The target is a type II secretion system protein GspE N-terminal domain-containing protein from Nitrospina sp.

Target sequence: MGYFRLGLNNRMREKMHFSTYLLENEFVTAEELESALREQQTLRPTLGELAMERGWVSRKGIFKILRSQYKASQKGKRFGEIAVGLDMLTVLQVDELVLSQNHPSNFIGEILLSQGKLSVSSLIKALSGFNKILKIQNTL

Starting minibinder: SATLEELFDKLQDIVKKDVREALLKKGSLSDDEIKKILKKYEKKLGASPEQFEEVKELAVFSFQQRAEN

In silico complex, binder last:
């Protein structure tokens, strides 16, 4: 049984993603969006990094968890599962870290700006149009 | 001498910089290409071959966790 299994997946699947909006409304090409999404993914923090930033686990603790996770006897166990089993994190702490990890800290619009693929004025127009669409969807 | 944890931290910093930069330039990297990038730092970090191999594998493993959902 996983330590983070509840609820959010069904609600979030119905939500239109901003990156999809950018592509469908031709603010960026598919190649430009793919480049930005790839960069966004390389900046995604690990659970260990997030736990250490909060002061919940030491550098040595992170290394111990990763060594344990890499062993064949622990095949298929996730970082949080190992950390809870080693009594280094609680289930609630892991749930909070997973939520933080699933909401990337780097906004795709800012990455597109930094790559020169989207102007500030175009980003403002895109955000305004996207919020308008979300507002219409919520009134149904 | 440096501990395995300290070597791992230093190698993770190298991964975040050098491997990420190469990945963004090429679009994809094989495991062998990643290991080649990291191999350049073996002597610079002052690790024994055994220490370097373990921390290299863990650093690659940790980096691959970023790509998972």
């Amino acid at each position: 049984m996983g330590y983070f299994r509840l609820g959010l997946n069904n609600r979030m699947r119905e939500k239109m993603h901003f990156s999809t909006y950018l592509l469908e409304n031709e603010f960026v090409t598919a190649e430009e969006l793919e480049s930005a999404l790839r960069e966004q993914q390389t900046l995604r923090p690990t659970l260990g990094e997030l736990a250490m930033e909060r002061g919940w686990v030491s550098r040595k603790g992170i290394f111990k968890i990763l060594r344990s996770q890499y062993k064949a006897s622990q095949k298929g166990k996730r970082f949080g599962e190992i950390a809870v089993g080693l009594d280094m994190l609680t289930v609630l702490q892991v749930d909070e870290l997973v939520l933080s990890q699933n909401h990337p800290s780097n906004f795709i619009g800012e990455i597109l700006l930094s790559q020169g693929k989207l102007s500030v004025s175009s980003l403002i127009k895109a955000l305004s149009g996207f919020n308008k669409i979300l507002k219409i969807q919520n009134t149904l | 001498s440096a501990t395995l944890e300290e070597l791992f931290d230093k190698l993770q910093d190298i991964v975040k910089k050098d491997v990420r930069e190469a990945l963004l330039k090429k679009g994809s990297l094989s495991d062998d290409e990643i290991k080649k990038i990291l191999k350049k730092y073996e002597k610079k970090l002052g690790a024994s071959p055994e220490q370097f191999e373990e921390v290299k594998e863990l650093a690659v493993f940790s980096f691959q966790q970023r790509a998972e959902n």

All structures and changes in binding described here are computed predictions, and none has been checked by experiment.

## Variant 1: positions 57 and 66

Problem: The binder's Glu57 hydrogen bonds to the target's Tyr70, while its Arg66 touches Thr46, bonds to the Arg44 backbone and forms a salt bridge with Glu49. What happens on mutating glutamate 57 to arginine and arginine 66 to glutamine?

Solution: Predicted affinity decreases, and the starting design remains the template, the best design so far. The variant cannot be placed reliably on the target, and either mutation could be responsible.

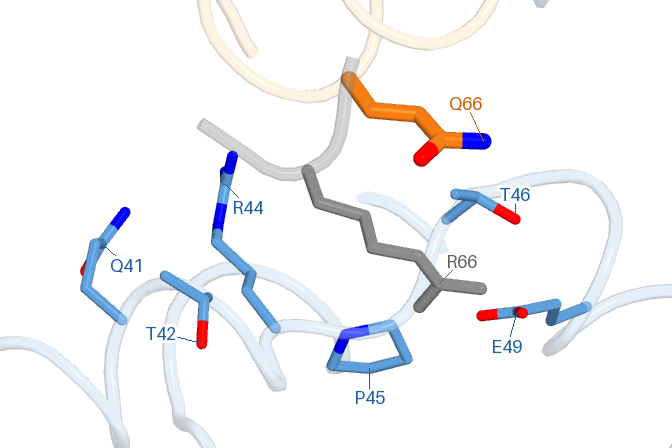
Arginine 66 to glutamine near Arg44, Thr46 and Glu49, with the old side chain gray, the new one orange and target residues blue. Only one of the repeated predictions is pictured each time, with dashes for its possible hydrogen bonds; the text goes by what most predictions agree on, which may be fewer bonds.

## Variant 2: position 62

Problem: The binder's Ser62 only grazes the target's Thr46 and Leu66. How does serine 62 to tryptophan fare?

Solution: Computed binding goes down, so the template stays. No dependable bound structure emerges, and the bulky ring may be hard to accommodate in this version of the binder.

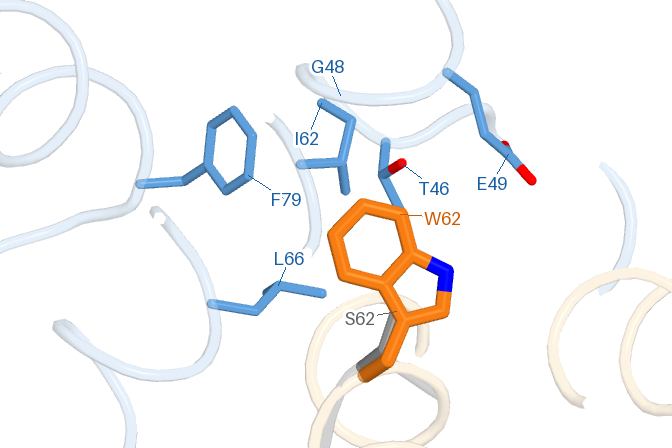
Serine 62 to tryptophan, with the target's Thr46, Gly48, Glu49, Ile62 and Leu66.

## Variant 3: positions 20 and 58

Problem: The binder's Arg20 pairs with the target's Glu39, hydrogen bonds to Thr42 and touches Leu43. Its Leu58 rests against Phe63, Arg67 and Tyr70. What follows from arginine 20 to asparagine plus leucine 58 to methionine?

Solution: This variant is expected to be a stronger binder and becomes the template. Met58 keeps the same partners, Asn20 touches only Thr42, and three hydrogen bonds vanish elsewhere. Flexible methionine may fit better, but the contacts do not explain the gain, and neither mutation can be credited alone.

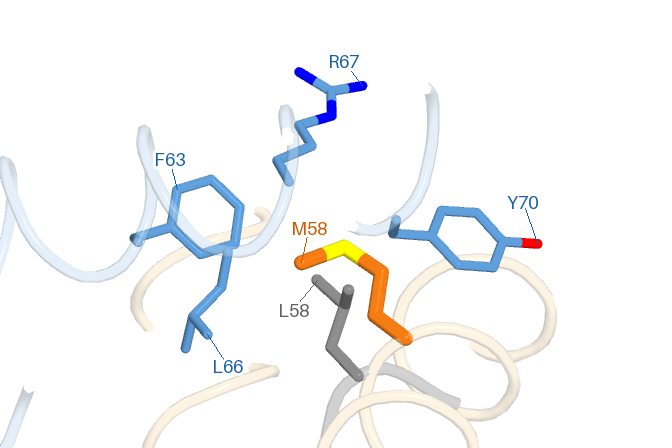
Leucine 58 to methionine, with the target's Phe63, Leu66, Arg67 and Tyr70.

## Variant 4: position 8

Problem: Phe8, in the binder's first helix, lies against the target's Phe63 and Leu66. What does phenylalanine 8 to tyrosine do?

Solution: Predicted affinity decreases sharply, and the mutation is dropped. The binding arrangement becomes uncertain. Tyrosine adds only a hydroxyl, which probably finds neither room nor a hydrogen-bond partner on this hydrophobic patch.

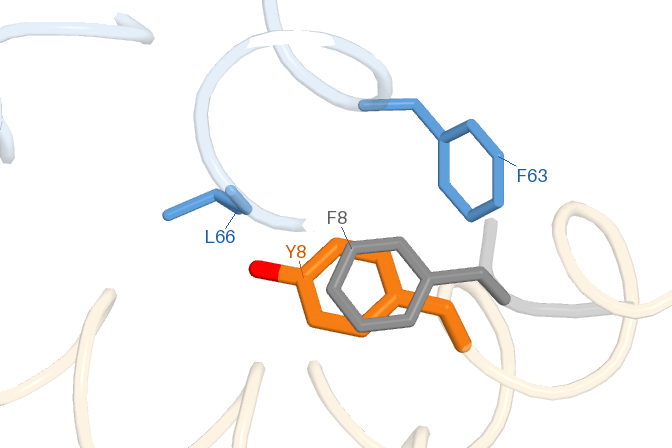
Phenylalanine 8 to tyrosine beside the target's Phe63 and Leu66.

## Variant 5: position 24

Problem: The binder's Leu24 leans on the target's Glu39 and Thr42. Which way does leucine 24 to lysine move binding?

Solution: Computed binding goes down, and leucine stays. Although the binder's Met58 gains contact with the target's Leu66, Lys24 merely brushes Glu39 and forms no salt bridge. It apparently gives up packing without getting a charge pair in return.

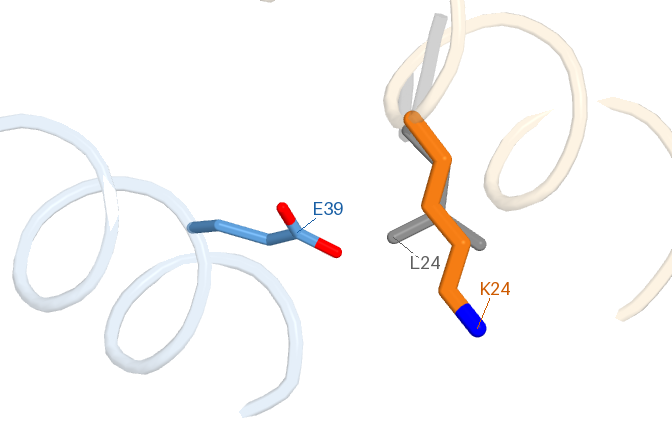
Leucine 24 to lysine near the target's Glu39, with the old binder overlaid on the new pose.

## Variant 6: position 69

Problem: The binder's last residue, Asn69, hydrogen bonds with the target's Leu47, Gln69 and Gln101 and touches Phe79. What comes of asparagine 69 to proline?

Solution: Predicted affinity increases, making this the new template. Pro69 trades those contacts for one with the target's Arg78. The binder's Asn20 and Leu24 now reach Leu43, and Leu4 reaches Arg67, while Asp9 loses packing against Arg59 and Met58 against Tyr70. Proline restricts the backbone, so a stiffer tail may help the binder seat differently.

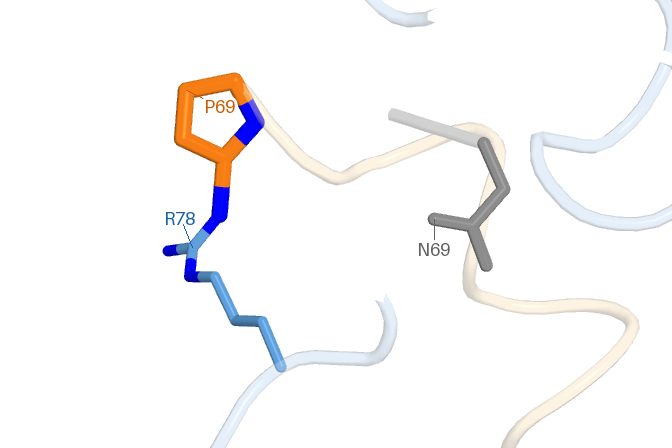
Asparagine 69 to proline beside the target's Arg78, with the old binder overlaid on the new pose.

## Variant 7: positions 5 and 66

Problem: The binder's Glu5 sits against the target's Lys60 and Phe63. Its Arg66 runs along Leu43, Arg44 and Thr46, hydrogen bonding with Arg44. What about glutamate 5 to isoleucine with arginine 66 to serine?

Solution: The variant is expected to be a much weaker binder and is set aside. Its position on the target is unresolved. Losing a negative charge near Lys60 or a long side chain along the target loop could each contribute.

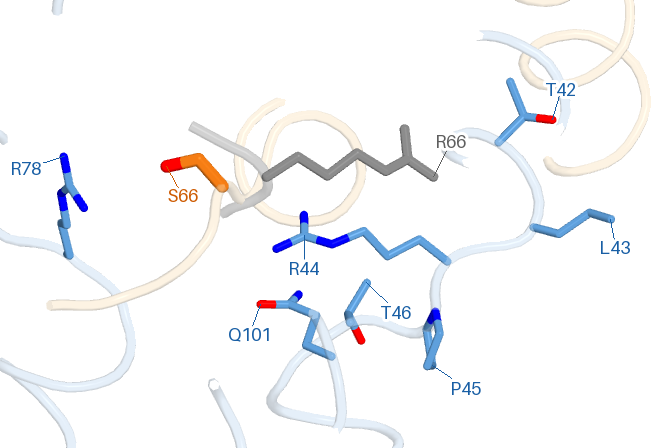
Arginine 66 to serine, with the target's Leu43, Arg44 and Thr46.

## Variant 8: position 23

Problem: The binder's Leu23 contacts the target's Thr42. How does leucine 23 to glutamine compare?

Solution: Computed binding goes down steeply, leaving the template unchanged. Gln23 hardly reaches Thr42, and the binder's Gln65 and Arg66 lose hydrogen bonds to the target's Leu47, Gly48 and Arg44, though Asp9 regains its packing against Arg59. A nonpolar contact here may help hold the distant end of the binder in place.

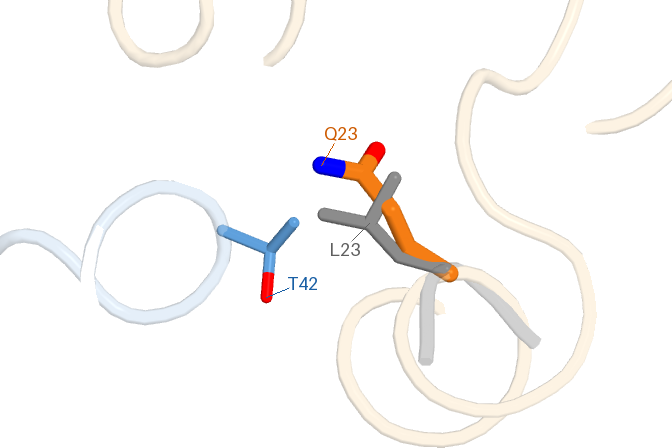
Leucine 23 to glutamine near the target's Thr42, with the old binder overlaid on the new pose.

## Variant 9: position 5

Problem: The binder's Glu5 touches the target's Lys60 and Phe63. What is the effect of glutamate 5 to histidine?

Solution: Predicted affinity decreases, so glutamate is retained. His5 touches the same two residues, but the binder's Arg66 loses packing against Arg44, and its Glu68 leaves Leu47 and Phe79. A negative charge plausibly suits the neighborhood of Lys60 better than a mostly neutral ring.

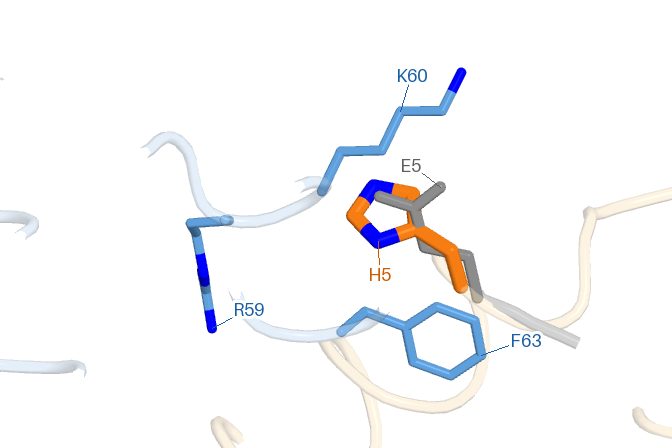
Glutamate 5 to histidine, with the target's Arg59, Lys60 and Phe63.

## Variant 10: position 53

Problem: Glu53, in the binder's third helix, makes only glancing contact with the target's Tyr70. Does glutamate 53 to aspartate matter?

Solution: A weaker binder is expected, and the template stands. Asp53 is just as peripheral, while the binder's Glu68 loses the target's Leu47 and Phe79. The local contacts offer no explanation, though aspartate is generally less favorable in a helix.

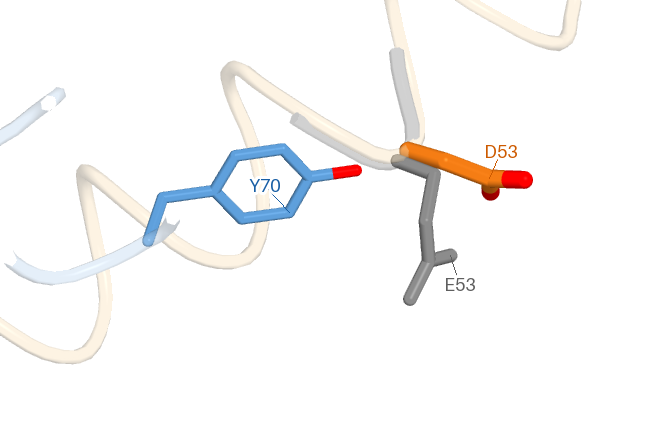
Glutamate 53 to aspartate near the target's Tyr70.

## Variant 11: position 62

Problem: In the current template, the binder's Ser62 rests against the target's Leu66. What does serine 62 to tryptophan do in this setting?

Solution: Computed binding goes up, and Trp62 joins the template. The ring spreads across the target's Thr46, Gly48, Glu49, Ile62 and Leu66, which likely outweighs the binder's Glu68 losing Leu47 and Phe79. The same mutation lowered predicted affinity in variant 2, so its value seems to depend on one or more of Asn20, Met58 and Pro69, added to the binder since.

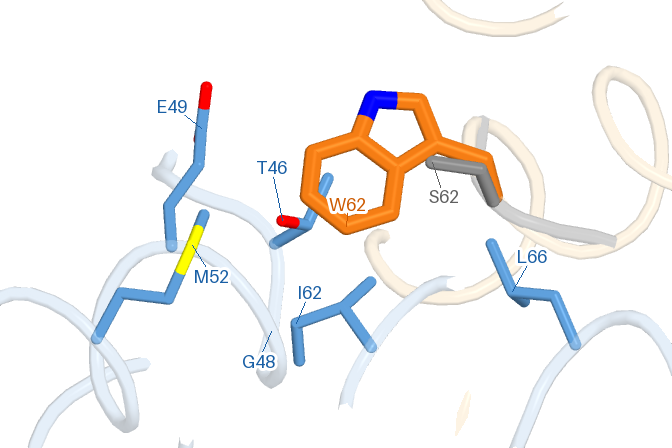
Serine 62 to tryptophan among the target's Thr46, Gly48, Glu49, Met52, Ile62 and Leu66.

## Variant 12: position 62

Problem: The binder's Trp62 touches the target's Thr46, Gly48, Glu49, Ile62 and Leu66. What results from tryptophan 62 to alanine?

Solution: Predicted affinity decreases greatly, and tryptophan is kept. Ala62 reaches only Leu66, presumably leaving the site underfilled. The binder's Met58 regains Tyr70, but Glu5 loses a salt bridge to the target's Lys60 and Arg66 its hydrogen bond to Arg44.

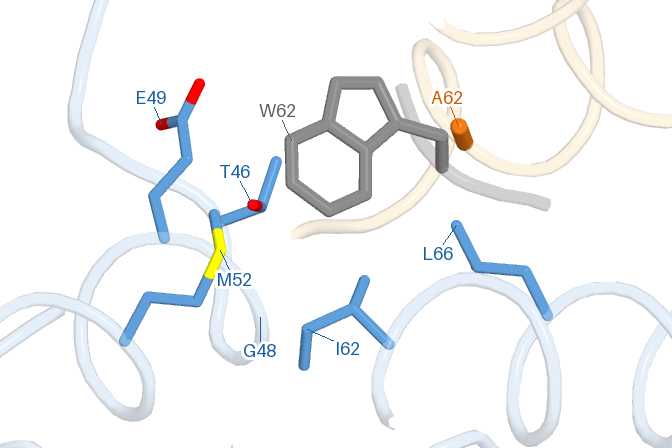
Tryptophan 62 to alanine, with the target's Thr46, Gly48, Glu49, Ile62 and Leu66.

## Variant 13: position 66

Problem: The binder's Arg66 lies on the target's Thr46 and hydrogen bonds through its backbone to Arg44. Where does arginine 66 to aspartate lead?

Solution: The result is expected to be a far weaker binder, so arginine stays. Asp66 forms a salt bridge with Arg44, and two hydrogen bonds appear elsewhere. However, Thr46 loses contact with both this residue and the binder's Trp62, and the target's Thr42 parts from Leu23. The new polar contacts apparently cannot replace that packing.

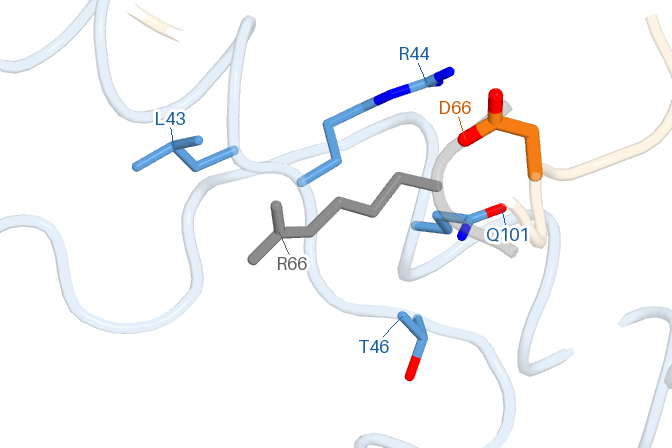
Arginine 66 to aspartate, with the target's Leu43, Arg44, Thr46 and Gln101.

## Variant 14: position 58

Problem: The binder's Met58 nestles against the target's Phe63, Leu66 and Arg67. How does binding respond to methionine 58 to alanine?

Solution: Computed binding goes down heavily, and the mutation is discarded. There is no trustworthy model of the complex. Leucine and methionine can both span this patch, whereas a lone methyl group probably leaves a gap.

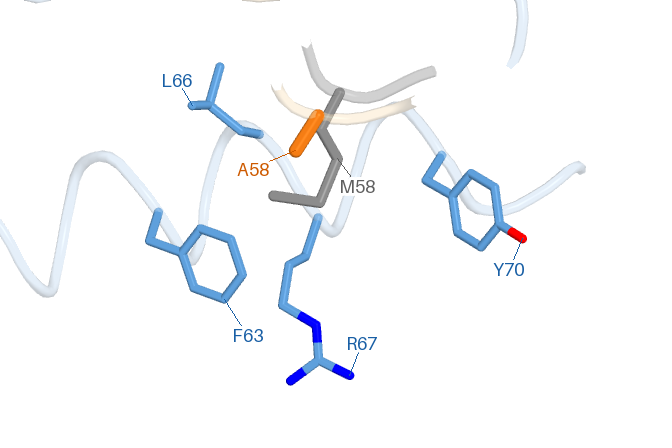
Methionine 58 to alanine, with the target's Phe63, Leu66, Arg67 and Tyr70.

## Variant 15: positions 54 and 66

Problem: The binder's Glu54 forms a salt bridge with the target's Arg67 and touches Tyr70, while its Arg66 contacts Arg44 and Thr46. What if we combine glutamate 54 to leucine with arginine 66 to glycine?

Solution: Predicted affinity decreases markedly, and neither mutation is kept. How the variant docks is unclear. Leucine cannot form the salt bridge and glycine may loosen the helix, but their effects cannot be separated.

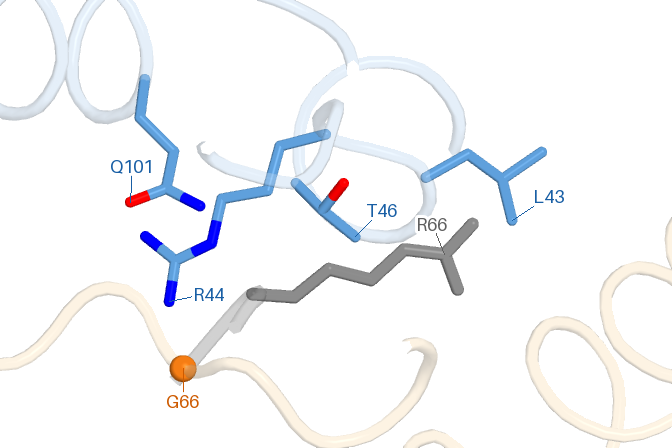
Arginine 66 to glycine near the target's Leu43, Arg44, Thr46 and Gln101.

## Variant 16: positions 5 and 66

Problem: The binder's Glu5 pairs with the target's Lys60 and touches Phe63, and its Arg66 meets Arg44 and Thr46. How do glutamate 5 to phenylalanine and arginine 66 to histidine fare together?

Solution: The pair is expected to give a much weaker binder, and the template holds. Phe5 contacts Arg59, Lys60 and Phe63 without the salt bridge, while His66 only skims Arg44 and Gln101. Either loss may matter, and a new salt bridge from the binder's Asp13 to Arg59 does not appear to compensate.

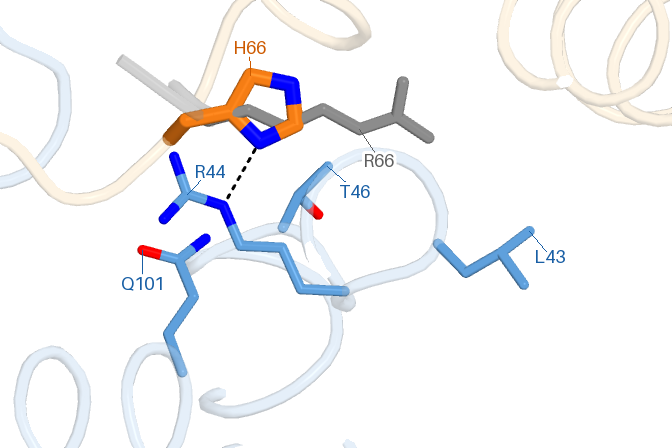
Arginine 66 to histidine, with the target's Arg44, Thr46 and Gln101.

## Variant 17: position 23

Problem: The binder's Leu23 now covers the target's Thr42 and Leu43. What happens with leucine 23 to lysine?

Solution: Computed binding goes down by a wide margin, so leucine remains. Lys23 keeps only Leu43. The binder's Asp13 gains a salt bridge to Arg59, but Trp62 loses Thr46 and Arg66 its bond to Arg44. As with glutamine, a polar tip seems poorly suited to this spot.

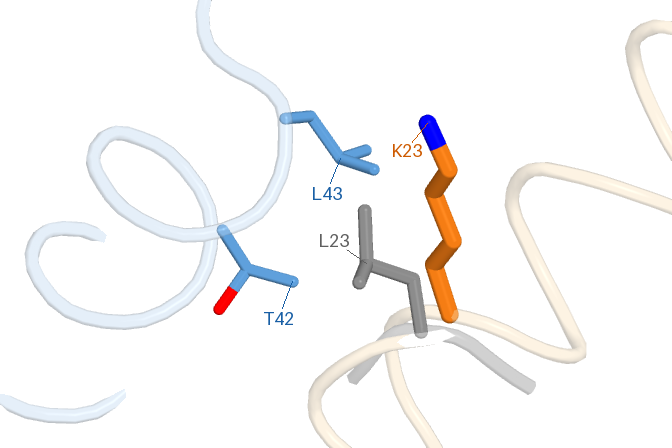
Leucine 23 to lysine beside the target's Thr42 and Leu43.

## Variant 18: position 20

Problem: The binder's Asn20 rests on the target's Leu43. What does asparagine 20 to serine bring?

Solution: Predicted affinity decreases substantially, and the variant is passed over. Ser20 scarcely meets Leu43, and the binder's Trp62, Arg66 and Glu68 lose contacts with Thr46, Arg44 and Arg78, respectively. Serine is probably too short to brace this side of the interface.

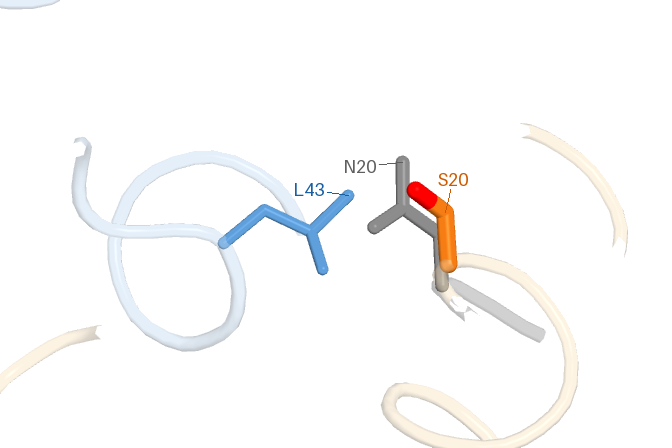
Asparagine 20 to serine near the target's Leu43.

## Variant 19: positions 20 and 68

Problem: The binder's Asn20 touches the target's Leu43, and its Glu68 touches Arg78. What follows from asparagine 20 to alanine with glutamate 68 to valine?

Solution: A far weaker binder is expected, and both mutations are dropped. The binder shifts, leaving Ala20 without a steady partner and Val68 just brushing Gln40, Gln41 and Arg44. It gains polar contacts with the target's Arg44 and Glu49, but its Leu23 and Leu24 lose packing. That loss may be what counts, though either mutation could cause it.

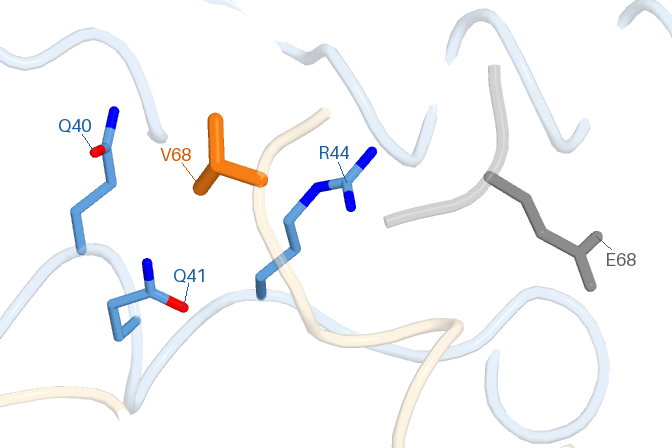
Glutamate 68 to valine near the target's Gln40, Gln41 and Arg44, with the old binder overlaid on the new pose.

## What the predictions favor

The best design is variant 11, with Asn20, Met58, Trp62 and Pro69. Its interface is modelled with confidence, and it is expected to be a much stronger binder than the starting design.

Final sequence: SATLEELFDKLQDIVKKDVNEALLKKGSLSDDEIKKILKKYEKKLGASPEQFEEVKEMAVFWFQQRAEP

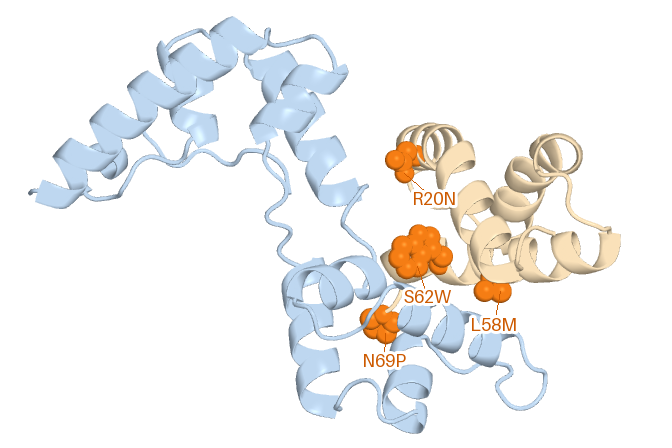
The final complex, with the target pale blue, the binder pale orange and side chains that differ from the start as orange spheres.

The predictions favor large nonpolar side chains over the target's Phe63 and Leu66: phenylalanine at binder position 8, methionine at 58 and, once the other mutations are present, tryptophan at 62. Along the target's Glu39, Thr42 and Leu43, they favor leucines at binder positions 23 and 24, with asparagine over serine at 20.

Around these, the preferred binder has Glu5 facing the target's Lys60, Arg66 lying along Arg44 and Thr46, and Pro69 beside Arg78. The binder's Asp9, Lys16 and Glu54 supply salt bridges to Arg59, Glu49 and Arg67, and its Leu4, Phe61 and Gln65 add further contacts, though none of these six is mutated on its own.

The changes to avoid are a hydroxyl on the binder's Phe8, polar replacements for Leu23 or Leu24, and small side chains at 20, 58 or 62. Every variant that replaces its Arg66 also has lower predicted affinity, although only aspartate is tested alone. In these models, a new salt bridge does not make up for lost packing.